# Mutations in a nanobody directed at a DUF4440 domain

The target is a bacterial DUF4440 domain-containing protein.

Target sequence: MANAAELHRQMLDAVLDRDFDKLRDLCHADYVYAGGDGVEQKGADAGVAVAETYSTAFPDLSFEIRSQYEFDGDVSVLELTARGTHEAELEGIPPTGRRVEVVVCNIIEIQDGKIYREREYFDGLSLMQQLGVIEG

Starting nanobody, numbered sequentially along the chain: QVKLQESGGGLVQPGESLTLSCAVSVRLSSNAAYGWYRQAPGKQREMVASIIARFLTKYLDSVKGRFTVSRDNTKNTVKLQMNSLKPEDTAIYYCNAAEYKSDDFIYYWGQGTQVTVSS

Predicted structure:
């Protein structure tokens, strides 16, 4: 069975490929997603919705892995730089054509060979400044 | 022409509260951002709080949990509730709106209102 680090890399690849069936297959039945507000959203469809939103808004999305840490095969932490060009509506913001660069920390926990929890953190203010919504 | 008019500034003691209000002369698009910036003497203007596209809120870290931004679409106003004020909150506070038009954001600014928290 794949360890947490390998599952984490498969998740990133599935996001970049927009392979949402693969994303669902990687998720535990009790999967939970939480972003920076800490509000838990249950079910694989929550994670797929996030991936679909960002991969649609940034069709050229790419990830540069800065660091990866794994603990006992069941927790992986990725620090990555996400890059893309804003080409579709994002959270009510019309496509601006601006290129963004955001450092992201993504944490997964594994249970029964599946992603059981995902938590994701990034500087949302910086993103809005890079898009031009907030003067920075 | 879009006009923004701030009110509610003044002199207060540490720990007190103020509510700033901003009247916006016309209704902007539903994806507009409304918010508050501040500028202290010798400092650059910084974002304090913003509401983006009606629901997404962003706050300066140093005010999070103390300040709350809100919008009343019926009255076309933007408010900033400032609780637990500190001397370092002393600044001119500017109402701002940002609207995406013609391939870029157009920014609208008020004239500013002074908030002074005595030391």
């Amino acid at each position: 069975m794949a360890n947490a680090a390998e599952l984490h890399r498969q998740m990133l690849d599935a996001v970049l490929d927009r392979d949402f069936d693969k994303l669902r297959d990687l998720c535990h039945a009790d999967y939970v997603y939480a972003g920076g507000d800490g509000v838990e959203q249950k079910g694989a469809d929550a994670g797929v919705a996030v991936a679909e939103t960002y991969s649609t808004a940034f069709p050229d999305l790419s990830f540069e892995i800065r660091s990866q840490y794994e603990f006992d095969g069941d927790v992986s932490v990725l620090e990555l730089t996400a890059r893309g060009t804003h080409e579709a509506e994002l959270e009510g913001i019309p496509p601006t054509g601006r290129r963004v660069e955001v450092v992201v920390c993504n944490i997964i926990e594994i249970q029964d060979g599946k992603i059981y929890r995902e938590r994701e953190y990034f500087d949302g203010l910086s993103l809005m400044q890079q898009l031009g919504v907030i003067e920075g | 022409q879009v006009k923004l008019q701030e009110s509610g500034g003044g002199l207060v003691q540490p720990g007190e509260s103020l509510t700033l209000s901003c009247a916006v002369s016309v209704r902007l698009s539903s994806n507009a951002a409304y918010g508050w910036y501040r500028q202290a003497p010798g400092k650059q203007r910084e974002m304090v709080a913003s509401i983006i596209a009606r629901f997404l809120t962003k706050y300066l870290d140093s005010v999070k949990g103390r300040f709350t931004v809100s919008r009343d679409n019926t009255k076309n106003t933007v408010k900033l509730q400032m609780n637990s004020l500190k001397p370092e909150d002393t600044a001119i506070y500017y109402c701002n709106a940002a609207e995406y038009k013609s391939d870029d954001f157009i920014y609208y600014w008020g004239q500013g209102t002074q908030v002074t928290v005595s030391s």

All structures and binding outcomes described here come from prediction, and none has been measured.

## I52L/Y100L

In this model, I52L/Y100L appears to leave the binder far worse at binding the target than the starting design, the first incumbent. In that design, Ile52 of CDR2 lies against the target's hydrophobic Ile93, Met128, Val133 and Ile134. Tyr100 of CDR3 rests on target Pro94 and Thr96 and hydrogen-bonds to the backbone of Pro95. The variant cannot be placed reliably on the target, so the roles of the two leucines remain unresolved.

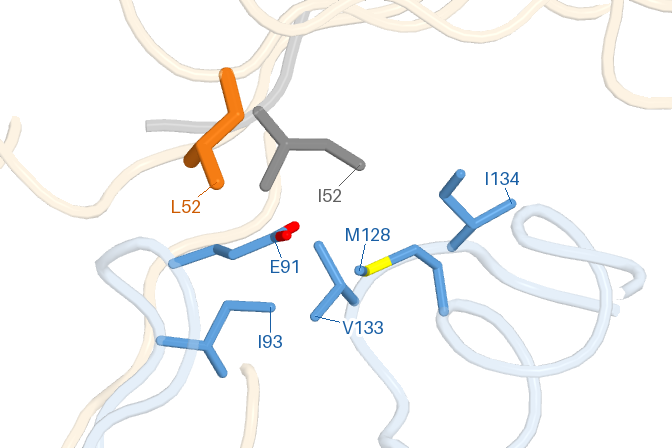
I52L is overlaid on the earlier pose, with the old side chain in gray, the new one in orange, and target residues including Ile93, Met128, Val133 and Ile134 in blue. In every panel, a dashed line is a polar contact in that particular model; only those that persist from model to model count as bonds in the text.

## F105H/Y107N

F105H/Y107N is predicted to render the binder much less sticky toward the target. Both mutations replace large aromatic residues in CDR3: Phe105 covers target Thr96, Gly132 and Val133, while Tyr107 hydrogen-bonds to the Gly132 backbone and leans on Glu135. No dependable pose emerges. Smaller, more polar side chains probably cover this loop less well, although either mutation could be responsible.

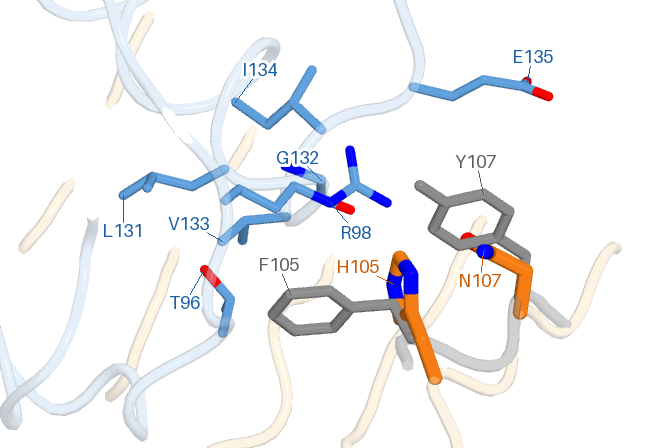
F105H/Y107N is overlaid on the earlier pose beside target Thr96, Gly132, Val133 and Glu135.

## K58F/Y100L

According to the prediction, K58F/Y100L makes the binder better at holding the target, and it becomes the incumbent. In CDR2, Lys58 touches only target Ile134, whereas Phe58 also reaches Gly124, Leu125 and Met128 on a helix. An aromatic ring plausibly suits this nonpolar surface better than a charged chain.

Leu100 keeps the contact with target Pro94 but gives up Thr96 and the hydrogen bond to Pro95. The binder's Ala53 also loses touch with target Gly92, and its Asp104 no longer forms a salt bridge with target Arg98. The added hydrophobic contact may outweigh these losses, but neither mutation is tested alone.

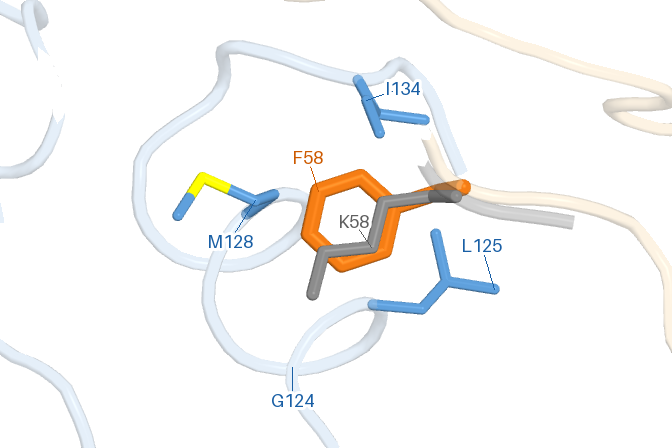
K58F is shown with target Gly124, Leu125, Met128 and Ile134.

## I52Y

The I52Y variant is computed to bind far more weakly than the incumbent. Ile52 fits among target Ile93, Met128, Val133 and Ile134, but with tyrosine in its place the complex has no trustworthy arrangement. This single mutation suggests that the site cannot accommodate a bulky ring with a polar tip.

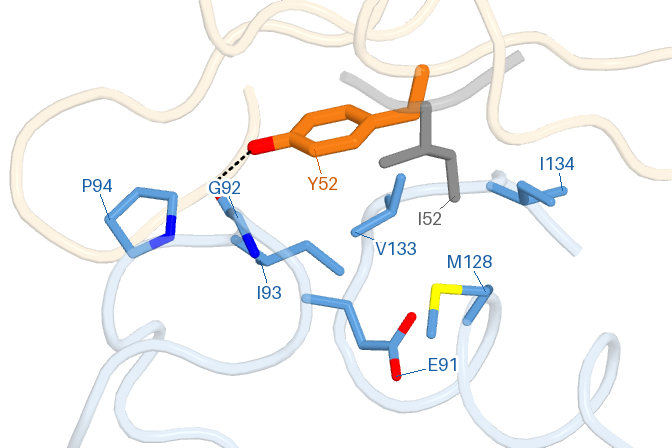
I52Y is shown with target residues including Ile93, Met128, Val133 and Ile134.

## I52E/F58L

Introducing I52E/F58L is expected to lower binding sharply. Glutamate brings a charge to the hydrophobic site of the binder's Ile52, and leucine removes the ring that spans target Gly124, Leu125, Met128 and Ile134. Burying a carboxylate is usually costly, but the pose is too uncertain to separate that cost from the loss of Phe58.

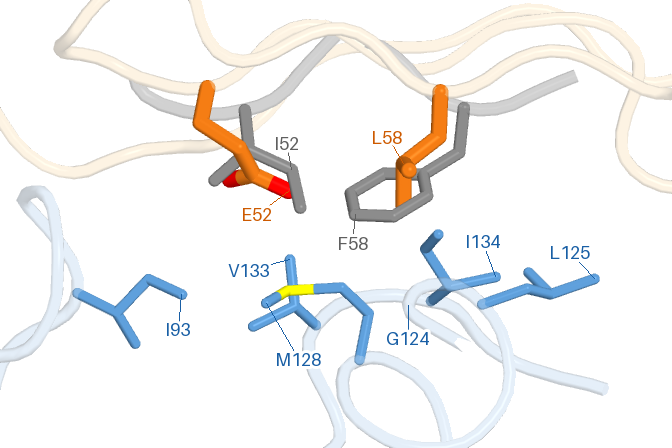
I52E/F58L is shown with target Ile93, Gly124, Leu125, Met128, Val133 and Ile134.

## S30H/I52L

In the model, S30H/I52L appears to leave the binder worse at binding the target. His30 in CDR1 only grazes target Gly92, as the serine does, and Leu52 meets the same four hydrophobic residues as Ile52. The contacts therefore do not explain the decline. Leucine branches farther from the backbone and may fit less well, though an effect of histidine is not excluded.

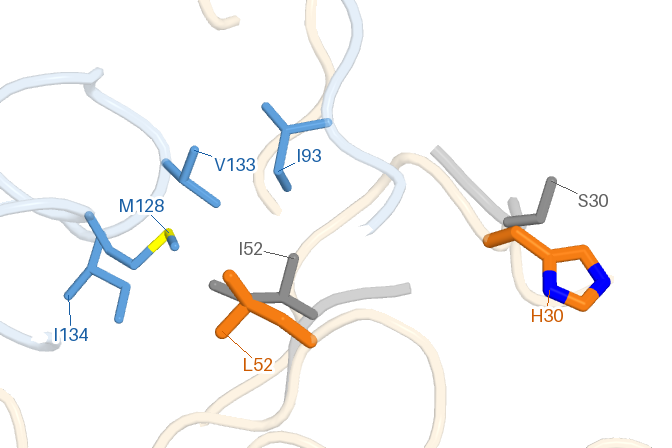
S30H/I52L is shown with target Ile93, Met128, Val133 and Ile134.

## F105Y/Y107D

F105Y/Y107D renders the binder far less sticky toward the target in the prediction, with no credible pose. Tyr105 adds a hydroxyl to the ring that lies over target Gly132 and Val133. Asp107 replaces the tyrosine that bonds to the Gly132 backbone with a short acid, which could be repelled by target Glu135. As with F105H/Y107N, making this pair more polar seems unfavorable.

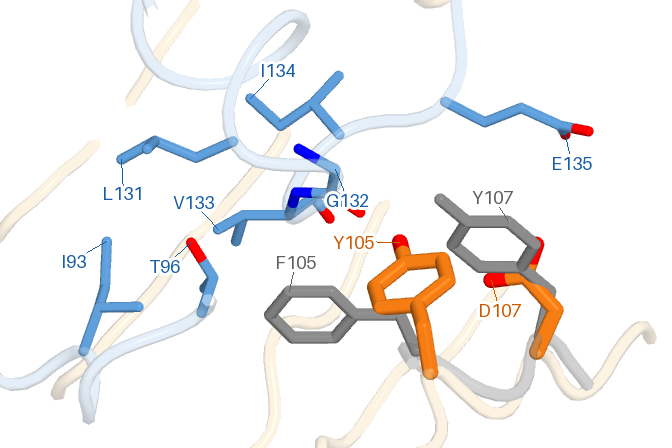
F105Y/Y107D is overlaid on the earlier pose near target Thr96, Gly132, Val133 and Glu135.

## I52M/L100R

The prediction indicates that I52M/L100R makes the binder much worse at holding the target. Methionine keeps binder position 52 hydrophobic but is longer and more flexible, while arginine places a charge where Leu100 meets target Pro94. Either could disturb the fit, and the modelled complex is too doubtful to distinguish them.

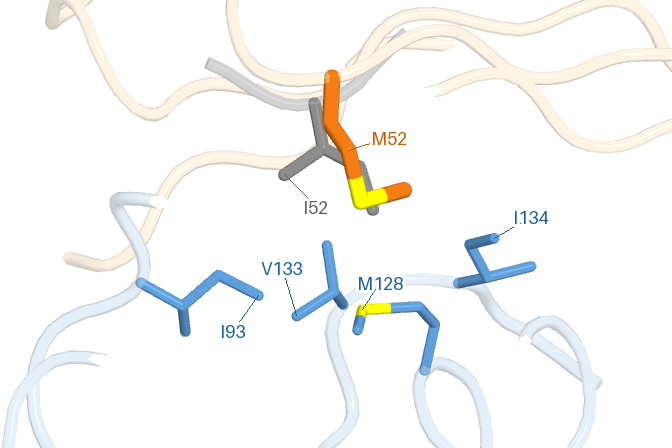
I52M is shown with target Ile93, Met128, Val133 and Ile134.

## A33S/I52S

Predicted binding of the A33S/I52S variant is far weaker than that of the incumbent, and its position on the target is unresolved. Ala33 in CDR1 only brushes target Val133, whereas Ile52 engages four hydrophobic side chains. A small, polar serine at 52 would leave that site underfilled, making it the likelier cause.

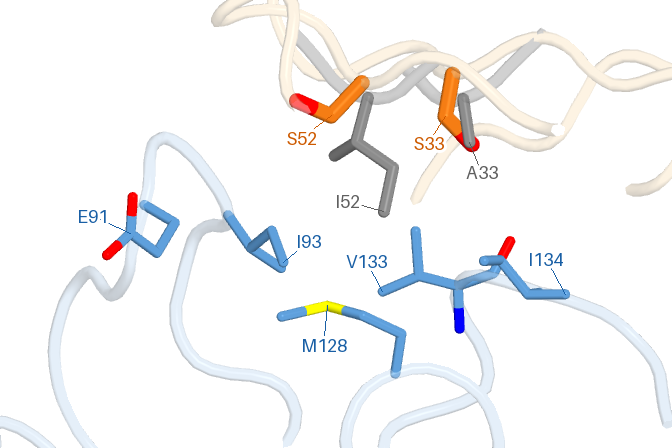
A33S/I52S is overlaid on the earlier pose near target Ile93, Met128, Val133 and Ile134.

## I52V

Introducing I52V is predicted to raise binding, and the variant becomes the incumbent. Val52 retains target Ile93, Val133 and Ile134, although it does not reach Met128 in this structure, and the binder's Ala53 regains contact with target Gly92. Valine shares isoleucine's branching at the β-carbon but is one carbon smaller, which may let CDR2 settle closer to the target.

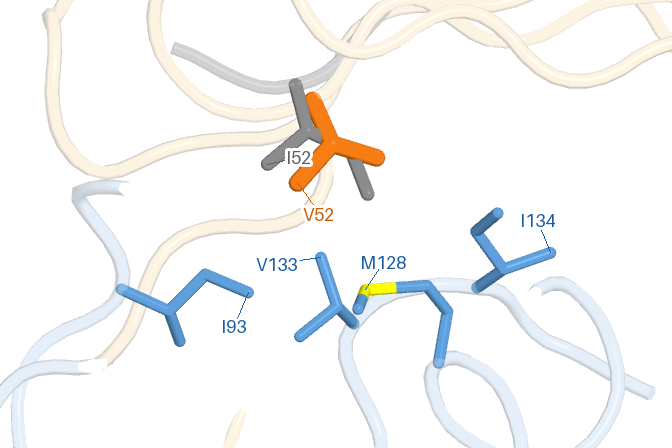
I52V is shown with target Ile93, Met128, Val133 and Ile134.

## S30N/S50M

In this model, S30N/S50M appears to leave the binder better at binding the target, and both mutations are carried forward. Asn30 remains at the margin, just brushing target Gly92. Met50 in CDR2 contacts target Ile134, as Ser50 does, but offers it a larger nonpolar surface. That is a plausible source of the gain, although the contact partners are unchanged and the mutations are not separated.

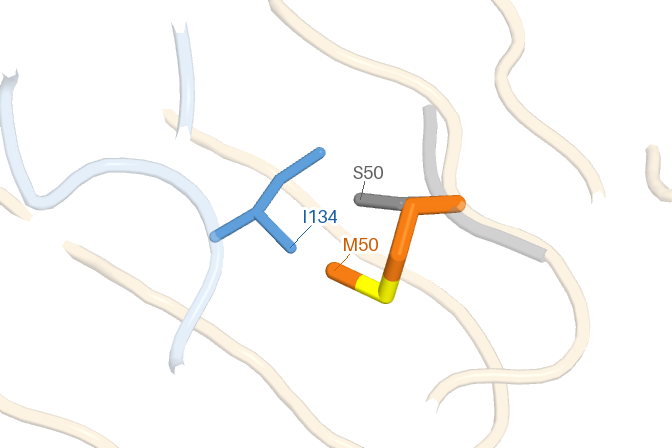
S50M is shown with target Ile134.

## L56F

L56F is predicted to render the binder less sticky toward the target. Leucine and phenylalanine at this CDR2 position both rest against target Glu91, so the contacts give no clear reason. The ring finds no new hydrophobic partner to compensate for its bulk.

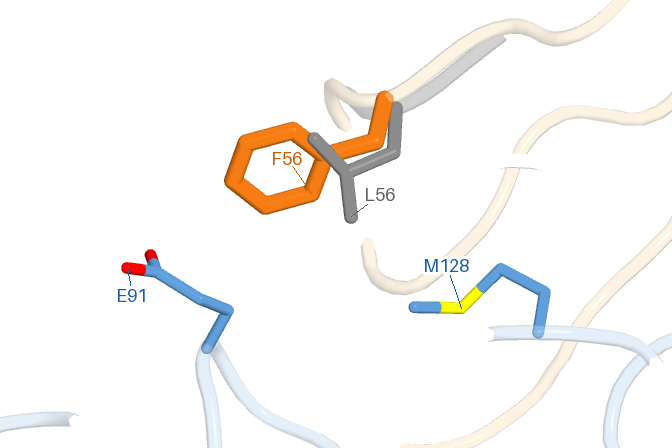
L56F is shown with target Glu91 and Met128.

## A53G/F105I

According to the prediction, A53G/F105I makes the binder far worse at holding the target. Without alanine's methyl group, Gly53 has no stable contact with target Gly92, and it may also loosen CDR2. Ile105 keeps target Gly132 but loses Val133, and the binder's Tyr107 no longer lies against target Glu135. Contact thus thins along both target loops.

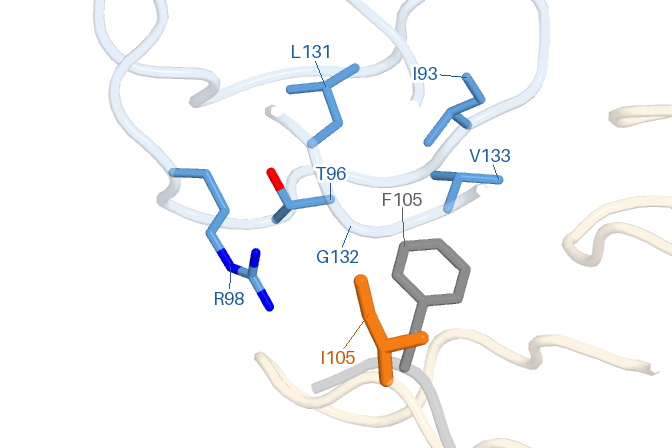
F105I is shown with target residues including Thr96, Gly132 and Val133.

## F105I

With F105I alone, computed binding is weaker than that of the incumbent. Ile105 again touches target Gly132 without Val133. The binder's Leu100 picks up Val133, while its Leu56 loses target Glu91. A flat ring seems to suit this loop better than a branched chain, and the milder decline suggests that A53G adds to the loss in the preceding trial.

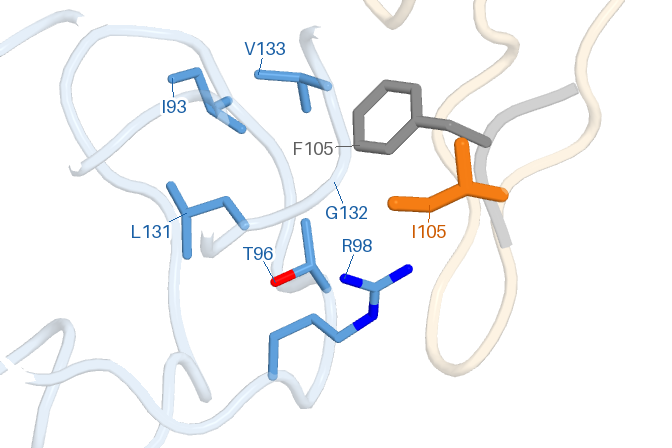
F105I is shown near target Ile93, Thr96, Gly132 and Val133.

## T57I/F105I

Introducing T57I/F105I is expected to lower binding. Neither threonine nor isoleucine at CDR2 position 57 makes a lasting contact with the target. Here Ile105 touches both Gly132 and Val133, and the binder's Met47 and Leu100 gain target Ile134 and Val133, respectively. Since the variant still falls short, the advantage of Phe105 probably lies in its shape rather than simply in reaching Val133.

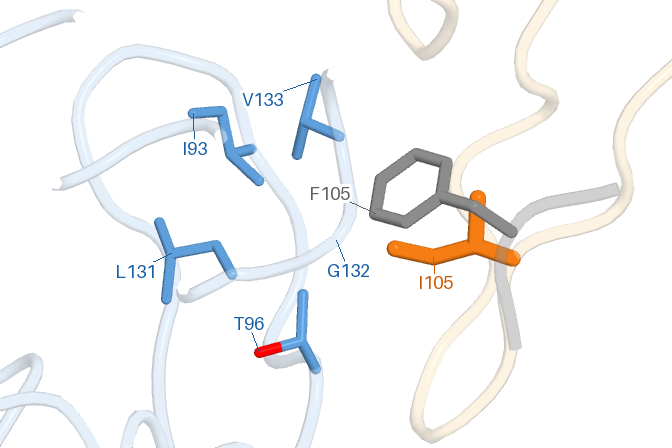
F105I is shown with target Gly132, Val133 and neighboring residues.

## V52L

In the model, V52L appears to leave the binder far worse at binding the target. In the incumbent's current structure, Val52 touches target Ile93, Met128, Val133 and Ile134, whereas Leu52 retains only Met128 and Val133. The binder's Ala53 loses target Gly92, and the return of the salt bridge from its Asp104 to target Arg98 does not compensate. This isolated mutation supports the inference that the site needs a compact, β-branched residue.

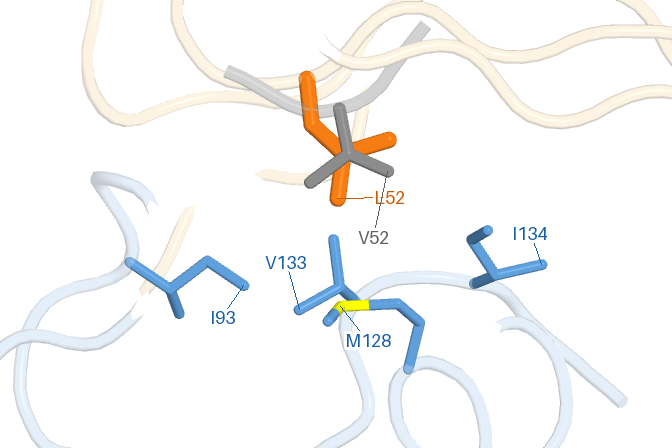
V52L is shown with target Ile93, Met128, Val133 and Ile134.

## N31Y/M50L

N31Y/M50L is predicted to render the binder much less sticky toward the target. Tyr31 in CDR1 adds target Gly92 to the Pro94 contact made by asparagine, and Leu50 adds Met128 and Val133 to Ile134. However, the framework's hold on target Glu135 is largely undone: Tyr37 loses both its side-chain contact and its hydrogen bond to the Glu135 backbone, and Arg45 loses its salt bridge. The binder's Trp109 gains a hydrogen bond to Glu135, apparently too little to offset this. Which mutation causes the shift is unknown.

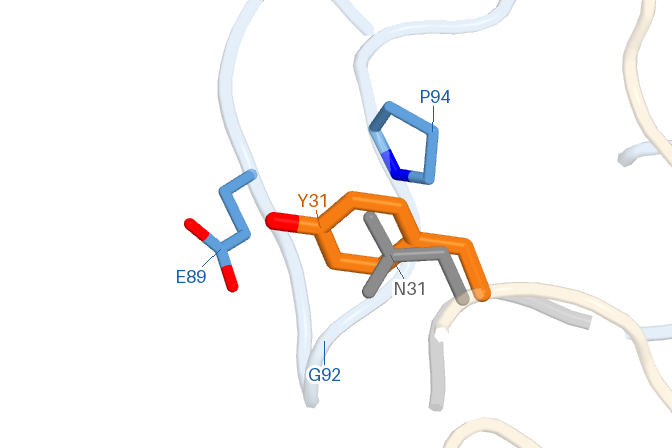
N31Y is shown with target Glu89, Gly92 and Pro94.

## The resulting design

The best design carries S30N/S50M/I52V/K58F/Y100L. It is predicted to bind far better than the starting nanobody, with moderate confidence in the modelled interface.

Final sequence: QVKLQESGGGLVQPGESLTLSCAVSVRLSNNAAYGWYRQAPGKQREMVAMIVARFLTFYLDSVKGRFTVSRDNTKNTVKLQMNSLKPEDTAIYYCNAAELKSDDFIYYWGQGTQVTVSS

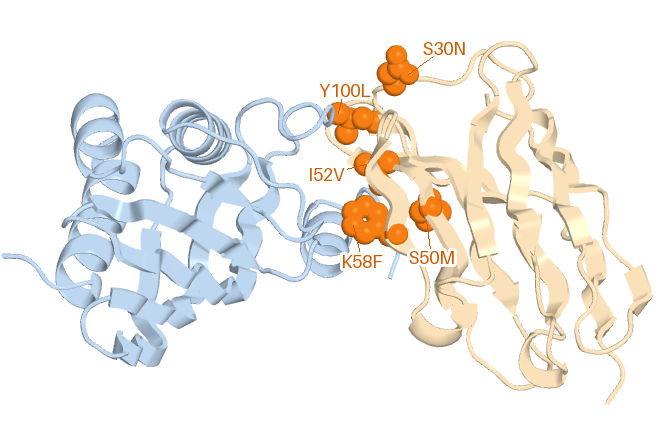
The final complex has the target in pale blue and the binder in pale orange, with side chains that differ from the start as orange spheres.

## What the predictions favor

The predictions favor a closely fitted hydrophobic surface against target Ile93, Leu125, Met128, Val133 and Ile134. Binder position 52 is central and does best with valine, followed by isoleucine. Every variant that introduces a differently branched, longer, aromatic, polar or charged residue there fares worse. Phe58 against the target helix and Met50 against Ile134 complete this surface, although each is introduced with a second mutation.

Along the target loops, the favored binder has Ala53 against Gly92, Leu56 against Glu91, Asn31 and Leu100 against Pro94, and the ring of Phe105 over Gly132 and Val133. Tyr107 bonds to the Gly132 backbone, and framework Tyr37, Arg45 and Trp109 hold Glu135. The salt bridge to target Arg98 appears dispensable.

The predictions argue against phenylalanine at binder position 56, isoleucine at 105, polar replacements of the 105 and 107 pair, and added contacts that come at the expense of the hold on target Glu135.